# Substitutions in a nanobody against a DUF7662 domain

The target is a DUF7662 domain-containing protein from Chloroflexota.

Target sequence: MLMAKYRPLAKFLEDSARTEGTVILSFAQIEDVTGTALPASARAYRSWWGNDSYHVQAVAWRAAGWRVFKVDMGRQVVTFIRAS

Starting nanobody, numbered sequentially along the chain: QVQLQESGGGLVQPGGSLRLSCSASGSTSSIVFMGWYRQALGKQRELVANIFDDGSIYYIDSVKGRFTISRDNAKNMVYLQMNSLKPEDTAVYFCNAGERSSGRIQGTISYWGQGTQVTVSS

Structure prediction before any mutation:
């Protein structure tokens, strides 16, 4: 269930890797990609966006070959950098 | 539309230095990062460095300490100072700029220069 929630984000990032090394998405754009709302913790805690293997959302983007480089909690914008 | 033009490439001996420049023209007010990629013969294009509008900077590990990215926001210029060049830095270097898409399911709109050749050879 939780992996399936973020699989569309992983797919979006996999597709982006053909031409891009940097992807910037707003929280709203991530919700559009996944088709569901981000949890309250994603909006409240910077640590939710960490690249820890313990986070199912991080497992998803890391498996796509990407890492979160930074998050702007005030503007609600996430920057992904291709890990390879 | 944004157009990018690189300059500063060339032939240099190992240990030498080059400074790449990239100018952005056109509708540049929405650009949120600029940076450099490189593509060696027979390899995929790889990110080298990005500089973002908030001043944050990313480098790949193989260039940290040797390359420095900087920008002049008033002129929409980005520079890559490349020191201690090695033969493995030989590649075509591309300037890149990105803007956030305002669309609901478009992340980043990217613009690319034509590339400038950097050759590090004795």

All structures and changes in binding described here are computed predictions, not measurements.

## 1. Arg100Phe + Gly103Leu

Both substitutions lie in the binder's CDR3, where Arg100 rests against target Ile24 and the backbone of Gly103 hydrogen-bonds to target Gln29. The pair is predicted to render the binder more potent, and this mutant becomes the parent.

Phe100 reaches target Leu25 and Val77 as well as Ile24, while Leu103 makes no lasting contact. An aromatic ring plausibly suits this nonpolar patch of strand better than a charged side chain, although the two effects are not separated.

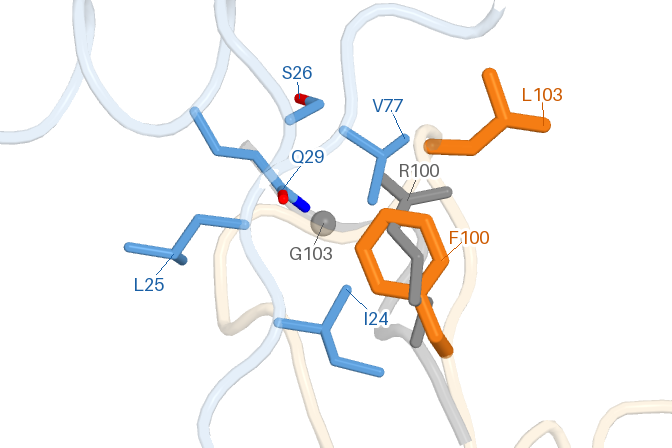
Arg100Phe + Gly103Leu near target Ile24, Leu25, Gln29 and Val77, with old side chains in gray, new ones in orange and target residues in blue. Here and below, any dashes link polar atoms that lie close in one sampled model; the discussion ignores those that don't recur across predictions.

## 2. Asp54Gly

Asp54, in CDR2, forms a salt bridge with target Lys70. Adding Asp54Gly to the binder is expected to make binding weaker, so the parent is retained.

Gly54 has no persistent contact with the target. The likely cost is the loss of the carboxylate that paired with the lysine's positive charge.

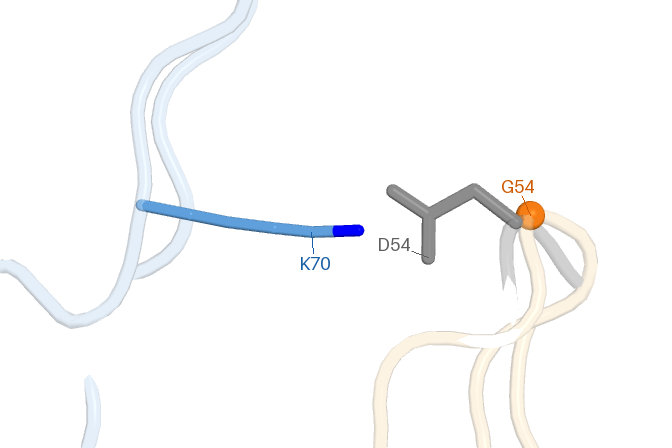
Asp54Gly beside target Lys70.

## 3. Met34Ser + Phe100Arg

Met34, in CDR1, makes no regular target contact, whereas Phe100 covers target Ile24, Leu25 and Val77. Carrying both substitutions, the binder is predicted to bind much like the parent, which stays in place.

Ser34 also remains out of contact. Arg100 keeps Ile24 and hydrogen-bonds to target Gln29. The binder's backbone bond to Gln29 from Arg104 gives way to one from Leu103, and Arg104 gains a salt bridge with target Asp32. These polar gains may offset the lost nonpolar contact.

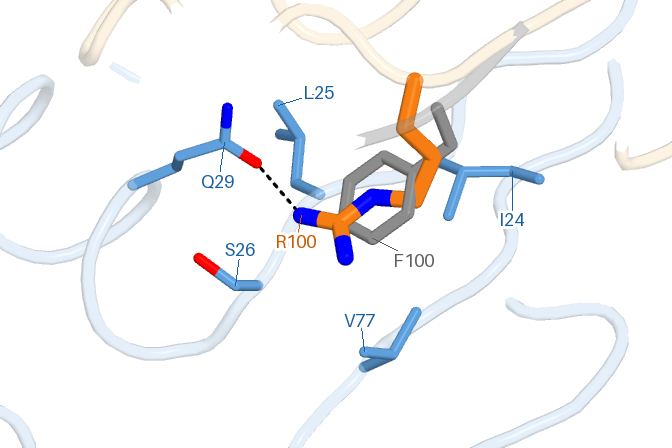
Phe100Arg near target Ile24, Leu25, Gln29 and Val77.

## 4. Phe33Asn + Ser101Leu

Phe33, in CDR1, lies against target Thr22 and Ile24, and Ser101, in CDR3, bonds through its backbone to target Gln29. The variant is predicted to bind far less avidly than the parent and is discarded.

No reliable bound arrangement emerges, so new contacts cannot be assigned. Either exchanging a ring for a small polar group at 33 or adding bulk at 101 could be responsible.

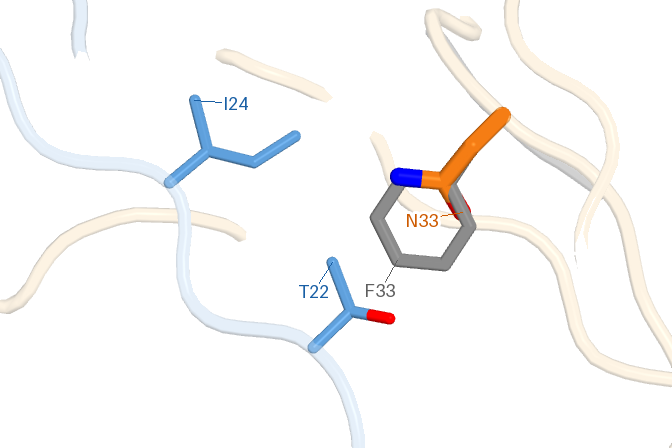
Phe33Asn beside target Thr22 and Ile24.

## 5. Phe33His + Tyr58Ile

This mutant replaces the ring over target Thr22 and Ile24, together with CDR2 Tyr58, which contacts target Phe69 and Ile81. The combination greatly weakens predicted binding and is not kept.

His33 retains only Thr22, Ile58 retains only Phe69, and the binder's Phe100 loses target Leu25. Neither replacement spans its predecessor's surface, so the penalty probably reflects reduced contact with both target isoleucines, though the blame cannot be divided.

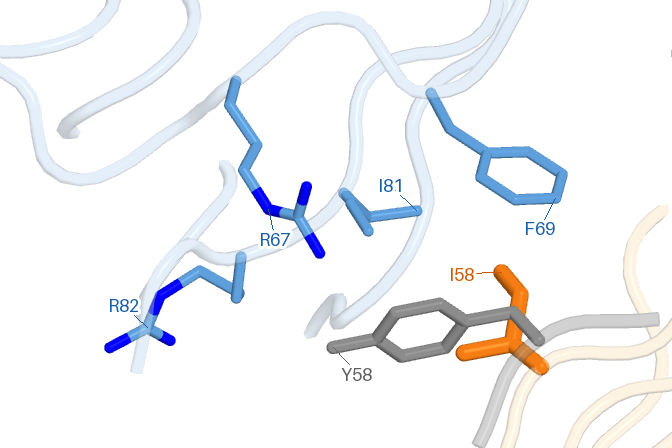
Tyr58Ile near target Phe69 and Ile81.

## 6. Phe52Thr + Arg104Asn

Phe52, in CDR2, sits among target Thr22, Phe69, Lys70 and Thr79, while the backbone of CDR3 Arg104 bonds to target Gln29. These substitutions are expected to render the binder far less potent, and the parent stands.

The modelled complex is too uncertain to interpret. Threonine could hardly fill the space of a ring that bridges several strands, but a contribution from Asn104 cannot be excluded.

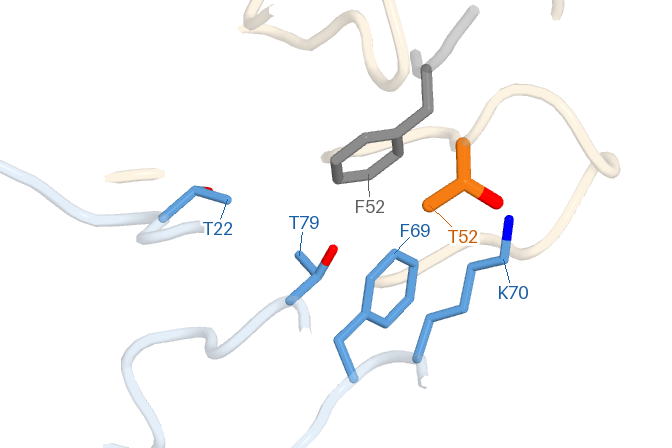
Phe52Thr among target Thr22, Phe69, Lys70 and Thr79.

## 7. Ile105Thr

Ile105, in CDR3, touched target Asp32 in the starting design but has no stable contact in the parent. Adding Ile105Thr is expected to make binding tighter, and the mutant becomes the new parent.

Thr105 only grazes target Phe12, which hardly explains the gain. A smaller, polar side chain may simply be better accommodated at a position with little to bury it.

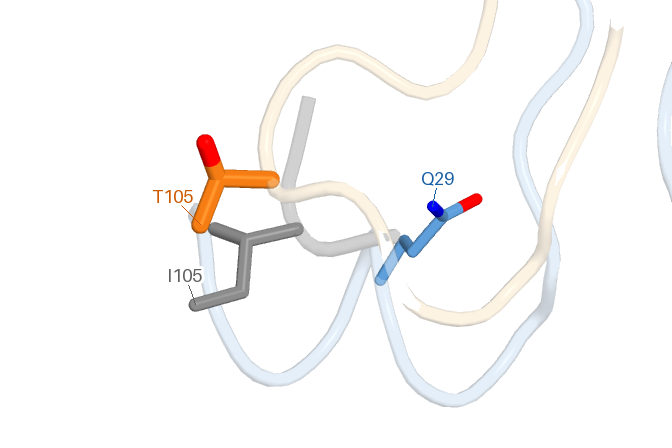
Ile105Thr with target Gln29.

## 8. Phe52Gly + Ser101Leu

Phe52 engages target Thr22, Phe69, Lys70 and Thr79, and Ser101 supplies a backbone bond to target Gln29. With both replaced, the binder is predicted to bind far worse than the parent, and neither substitution is adopted.

The prediction does not settle on a dependable complex. Glycine would leave the site of the ring empty, but Leu101 also appeared in the strongly disfavored fourth mutant, so either may be at fault.

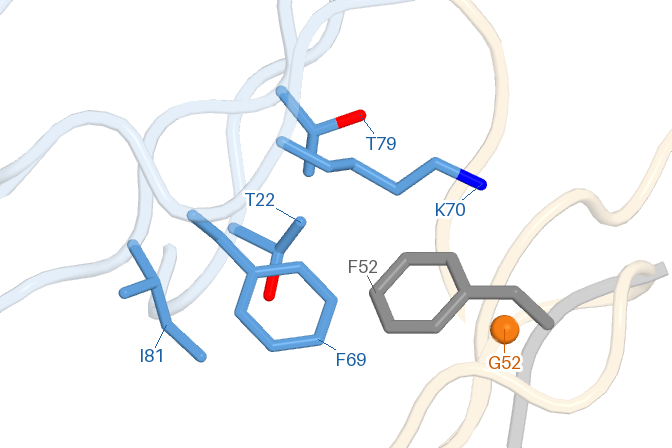
Phe52Gly among target Thr22, Phe69, Lys70, Thr79 and Ile81.

## 9. Phe33Val + Phe100Tyr

Both phenylalanines contact target Ile24, with Phe33 also meeting target Thr22 and Phe100 meeting target Leu25 and Val77. This variant is expected to bind much less avidly than the parent, which is retained.

Val33 merely brushes Ile24, and Tyr100 only skims target Ile24, Ser26, Gln29 and Val77. CDR3 rearranges its bonds to Gln29 and gains contact with target Asp32, while the binder's Ser56 loses its hydrogen bond to target Lys70. A shorter side chain at 33 and an added hydroxyl at 100 may together loosen the fit around Ile24.

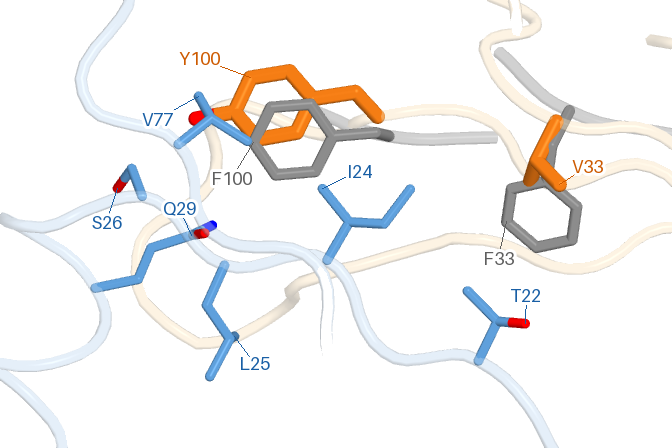
Phe33Val + Phe100Tyr near target Thr22, Ile24, Ser26, Gln29 and Val77.

## 10. Ser101Val

Ser101 contacts the target through its backbone hydrogen bond to Gln29. Ser101Val sharply weakens computed binding and is set aside.

Val101 preserves that bond, so the contacts do not account for the loss. The loop may need a small or polar residue here to hold its shape, which would also fit the mutants containing Leu101.

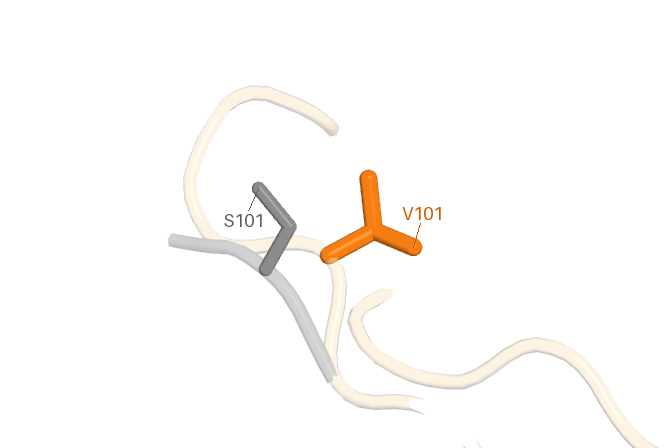
Ser101Val, with no target residue close enough to be drawn.

## 11. Phe52Trp

This substitution enlarges the ring lying among target Thr22, Phe69, Lys70 and Thr79. It is predicted to render the binder far less potent, and Phe52 is kept.

No trustworthy binding geometry is obtained. Aromatic character alone appears insufficient, perhaps because the larger indole cannot sit as the phenyl ring does.

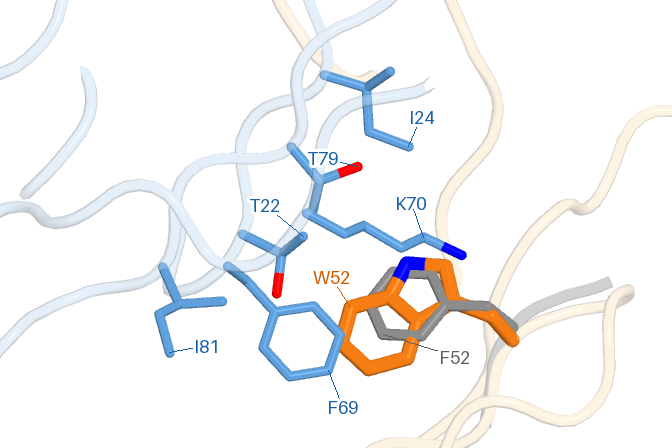
Phe52Trp near target Thr22, Phe69, Lys70, Thr79 and Ile81.

## 12. Tyr58Leu + Arg104Trp

Tyr58 lies over target Phe69 and Ile81, and Arg104 makes a backbone bond to target Gln29. Adding this pair is expected to make binding weaker, so the parent is unchanged.

Both replacements keep those partners, while the binder's Phe100 gains target Ser26 and its Gln106 gains a backbone bond to Gln29. The contacts therefore offer no clear explanation. Leucine may cover Phe69 less well than a flat ring, or tryptophan may suit the loop poorly.

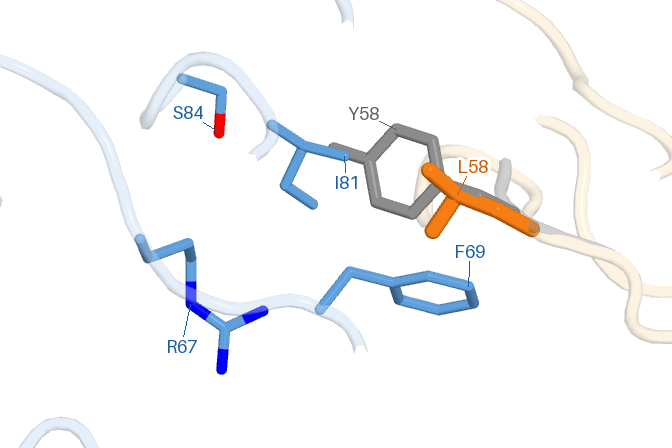
Tyr58Leu near target Phe69 and Ile81.

## 13. Phe100Asn

Phe100 occupies the patch formed by target Ile24, Leu25 and Val77. Carrying Phe100Asn, the binder is expected to bind far worse than the parent, and the substitution is dropped.

Asn100 makes only glancing contact with target Ile24 and Gln29. This single substitution shows that the position matters in its own right. A short amide presumably offers too little nonpolar surface, whereas even arginine can lay its long chain against Ile24.

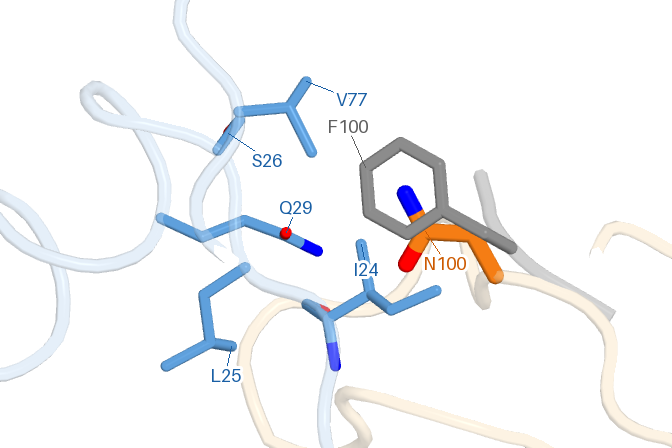
Phe100Asn near target Ile24, Leu25, Gln29 and Val77.

## 14. Phe100Arg + Leu103Gly

This mutant restores the starting residues in place of Phe100, on target Ile24, Leu25 and Val77, and Leu103, which now lightly touches target Gln29. It is predicted to bind less avidly than the parent and is not carried forward.

Arg100 contacts Ile24 and Val77 but not Leu25. The binder's Gly103 and Gln106 form backbone bonds to Gln29, while Arg104 trades its own for a salt bridge with target Asp32. The result agrees with the first mutant. Since Arg100 was tolerated alongside Leu103 and Ser34 in the third, Leu103 may share the credit with Phe100.

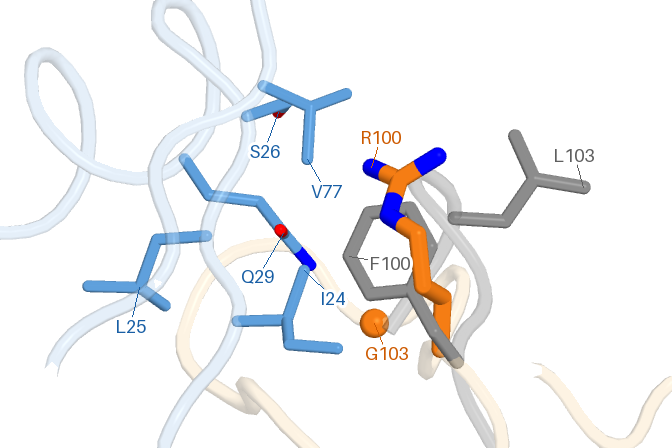
Phe100Arg + Leu103Gly near target Ile24, Leu25, Gln29 and Val77.

## 15. Ser101Phe + Leu103Val

Both positions adjoin target Gln29, Ser101 through a backbone bond and Leu103 through slight contact. The pair greatly weakens predicted binding, and the parent is kept.

The binder cannot be placed on the target with confidence. Another large, nonpolar residue at 101 fits the idea that this position shapes the loop, although the effect of Val103 is unresolved.

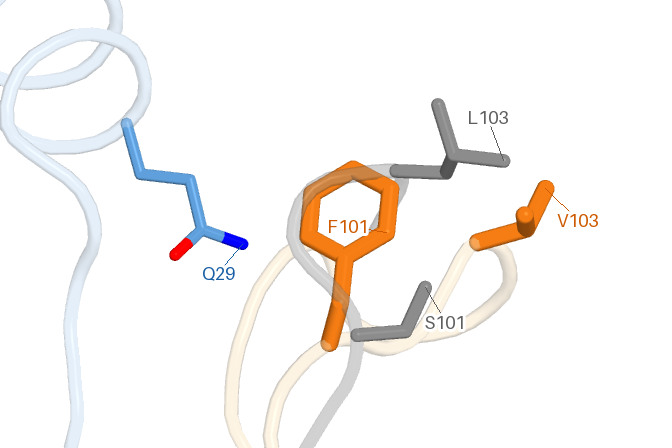
Ser101Phe + Leu103Val beside target Gln29.

## 16. Tyr58Trp + Ser102Arg

Tyr58 meets target Phe69 and Ile81, and in this parent the backbone of CDR3 Ser102 bonds to target Gln29. The substitutions are predicted to render the binder more potent, and the mutant becomes the parent.

Trp58 keeps both partners, possibly covering them more fully with its broader ring. Arg102 hydrogen-bonds to the backbone of target Arg75, although this brings like charges close together. Either substitution could supply the gain.

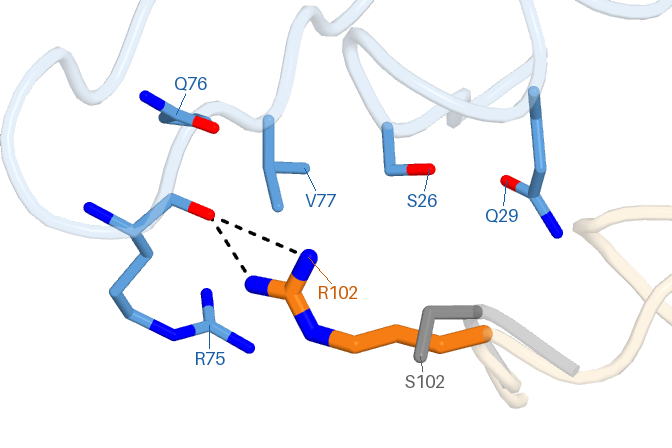
Ser102Arg near target Gln29, Arg75, Gln76 and Val77.

## 17. Phe33Tyr + Phe52Trp

Phe33 contacts target Thr22 and Ile24, and Phe52 contacts target Thr22, Phe69, Lys70 and Thr79. Adding both substitutions is expected to make binding weaker, so the parent is retained.

Tyr33 preserves its partners, while Trp52 loses Thr22 and reaches target Ile81. Tryptophan can therefore be accommodated in this background, but its shifted footprint suggests a poorer fit, consistent with the eleventh mutant. The effect of Tyr33 is not isolated.

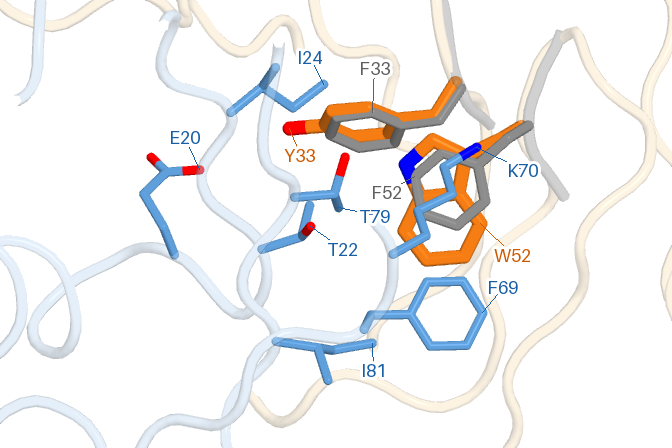
Phe33Tyr + Phe52Trp near target Thr22, Ile24, Phe69, Lys70, Thr79 and Ile81.

## The final design and what the target favors

The best design is the sixteenth mutant, which carries Tyr58Trp + Arg100Phe + Ser102Arg + Gly103Leu + Ile105Thr. It is predicted to bind far better than the starting nanobody, through a confidently modelled interface.

Final sequence: QVQLQESGGGLVQPGGSLRLSCSASGSTSSIVFMGWYRQALGKQRELVANIFDDGSIWYIDSVKGRFTISRDNAKNMVYLQMNSLKPEDTAVYFCNAGEFSRLRTQGTISYWGQGTQVTVSS

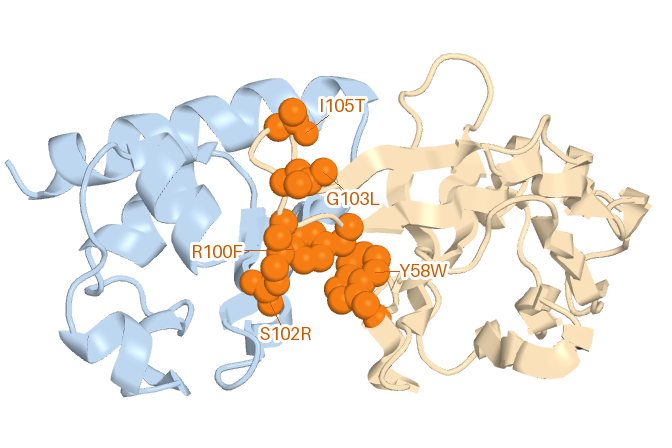
The final complex, with the target in pale blue, the binder in pale orange and side chains that differ from the start as orange spheres.

The predictions favor aromatic side chains laid across the target's strands. The binder's Phe52 fits among target Thr22, Phe69, Lys70 and Thr79, and its Phe100 covers target Ile24, Leu25 and Val77. Phe33 over target Thr22 and Ile24, and Tyr58 or Trp58 over target Phe69 and Ile81, also appear preferred, although these positions were varied only in combination.

Around these rings, the predictions favor an acidic residue at 54 opposite target Lys70, serine at 101 and threonine over isoleucine at 105. Leu103 and Arg102 are supported only as members of pairs. Hydrogen bonds from the binder's Tyr37, Asn50, Ser56, Thr108 and Ser110 to target Gly21, Thr22, Lys70, Ile24 and Glu20, respectively, are present in both the starting and final designs but remain untested.

The predictions argue against shrinking or enlarging the ring at 52, replacing Phe33, placing a short polar residue at 100, putting a nonpolar side chain at 101, and removing the salt bridge to target Lys70.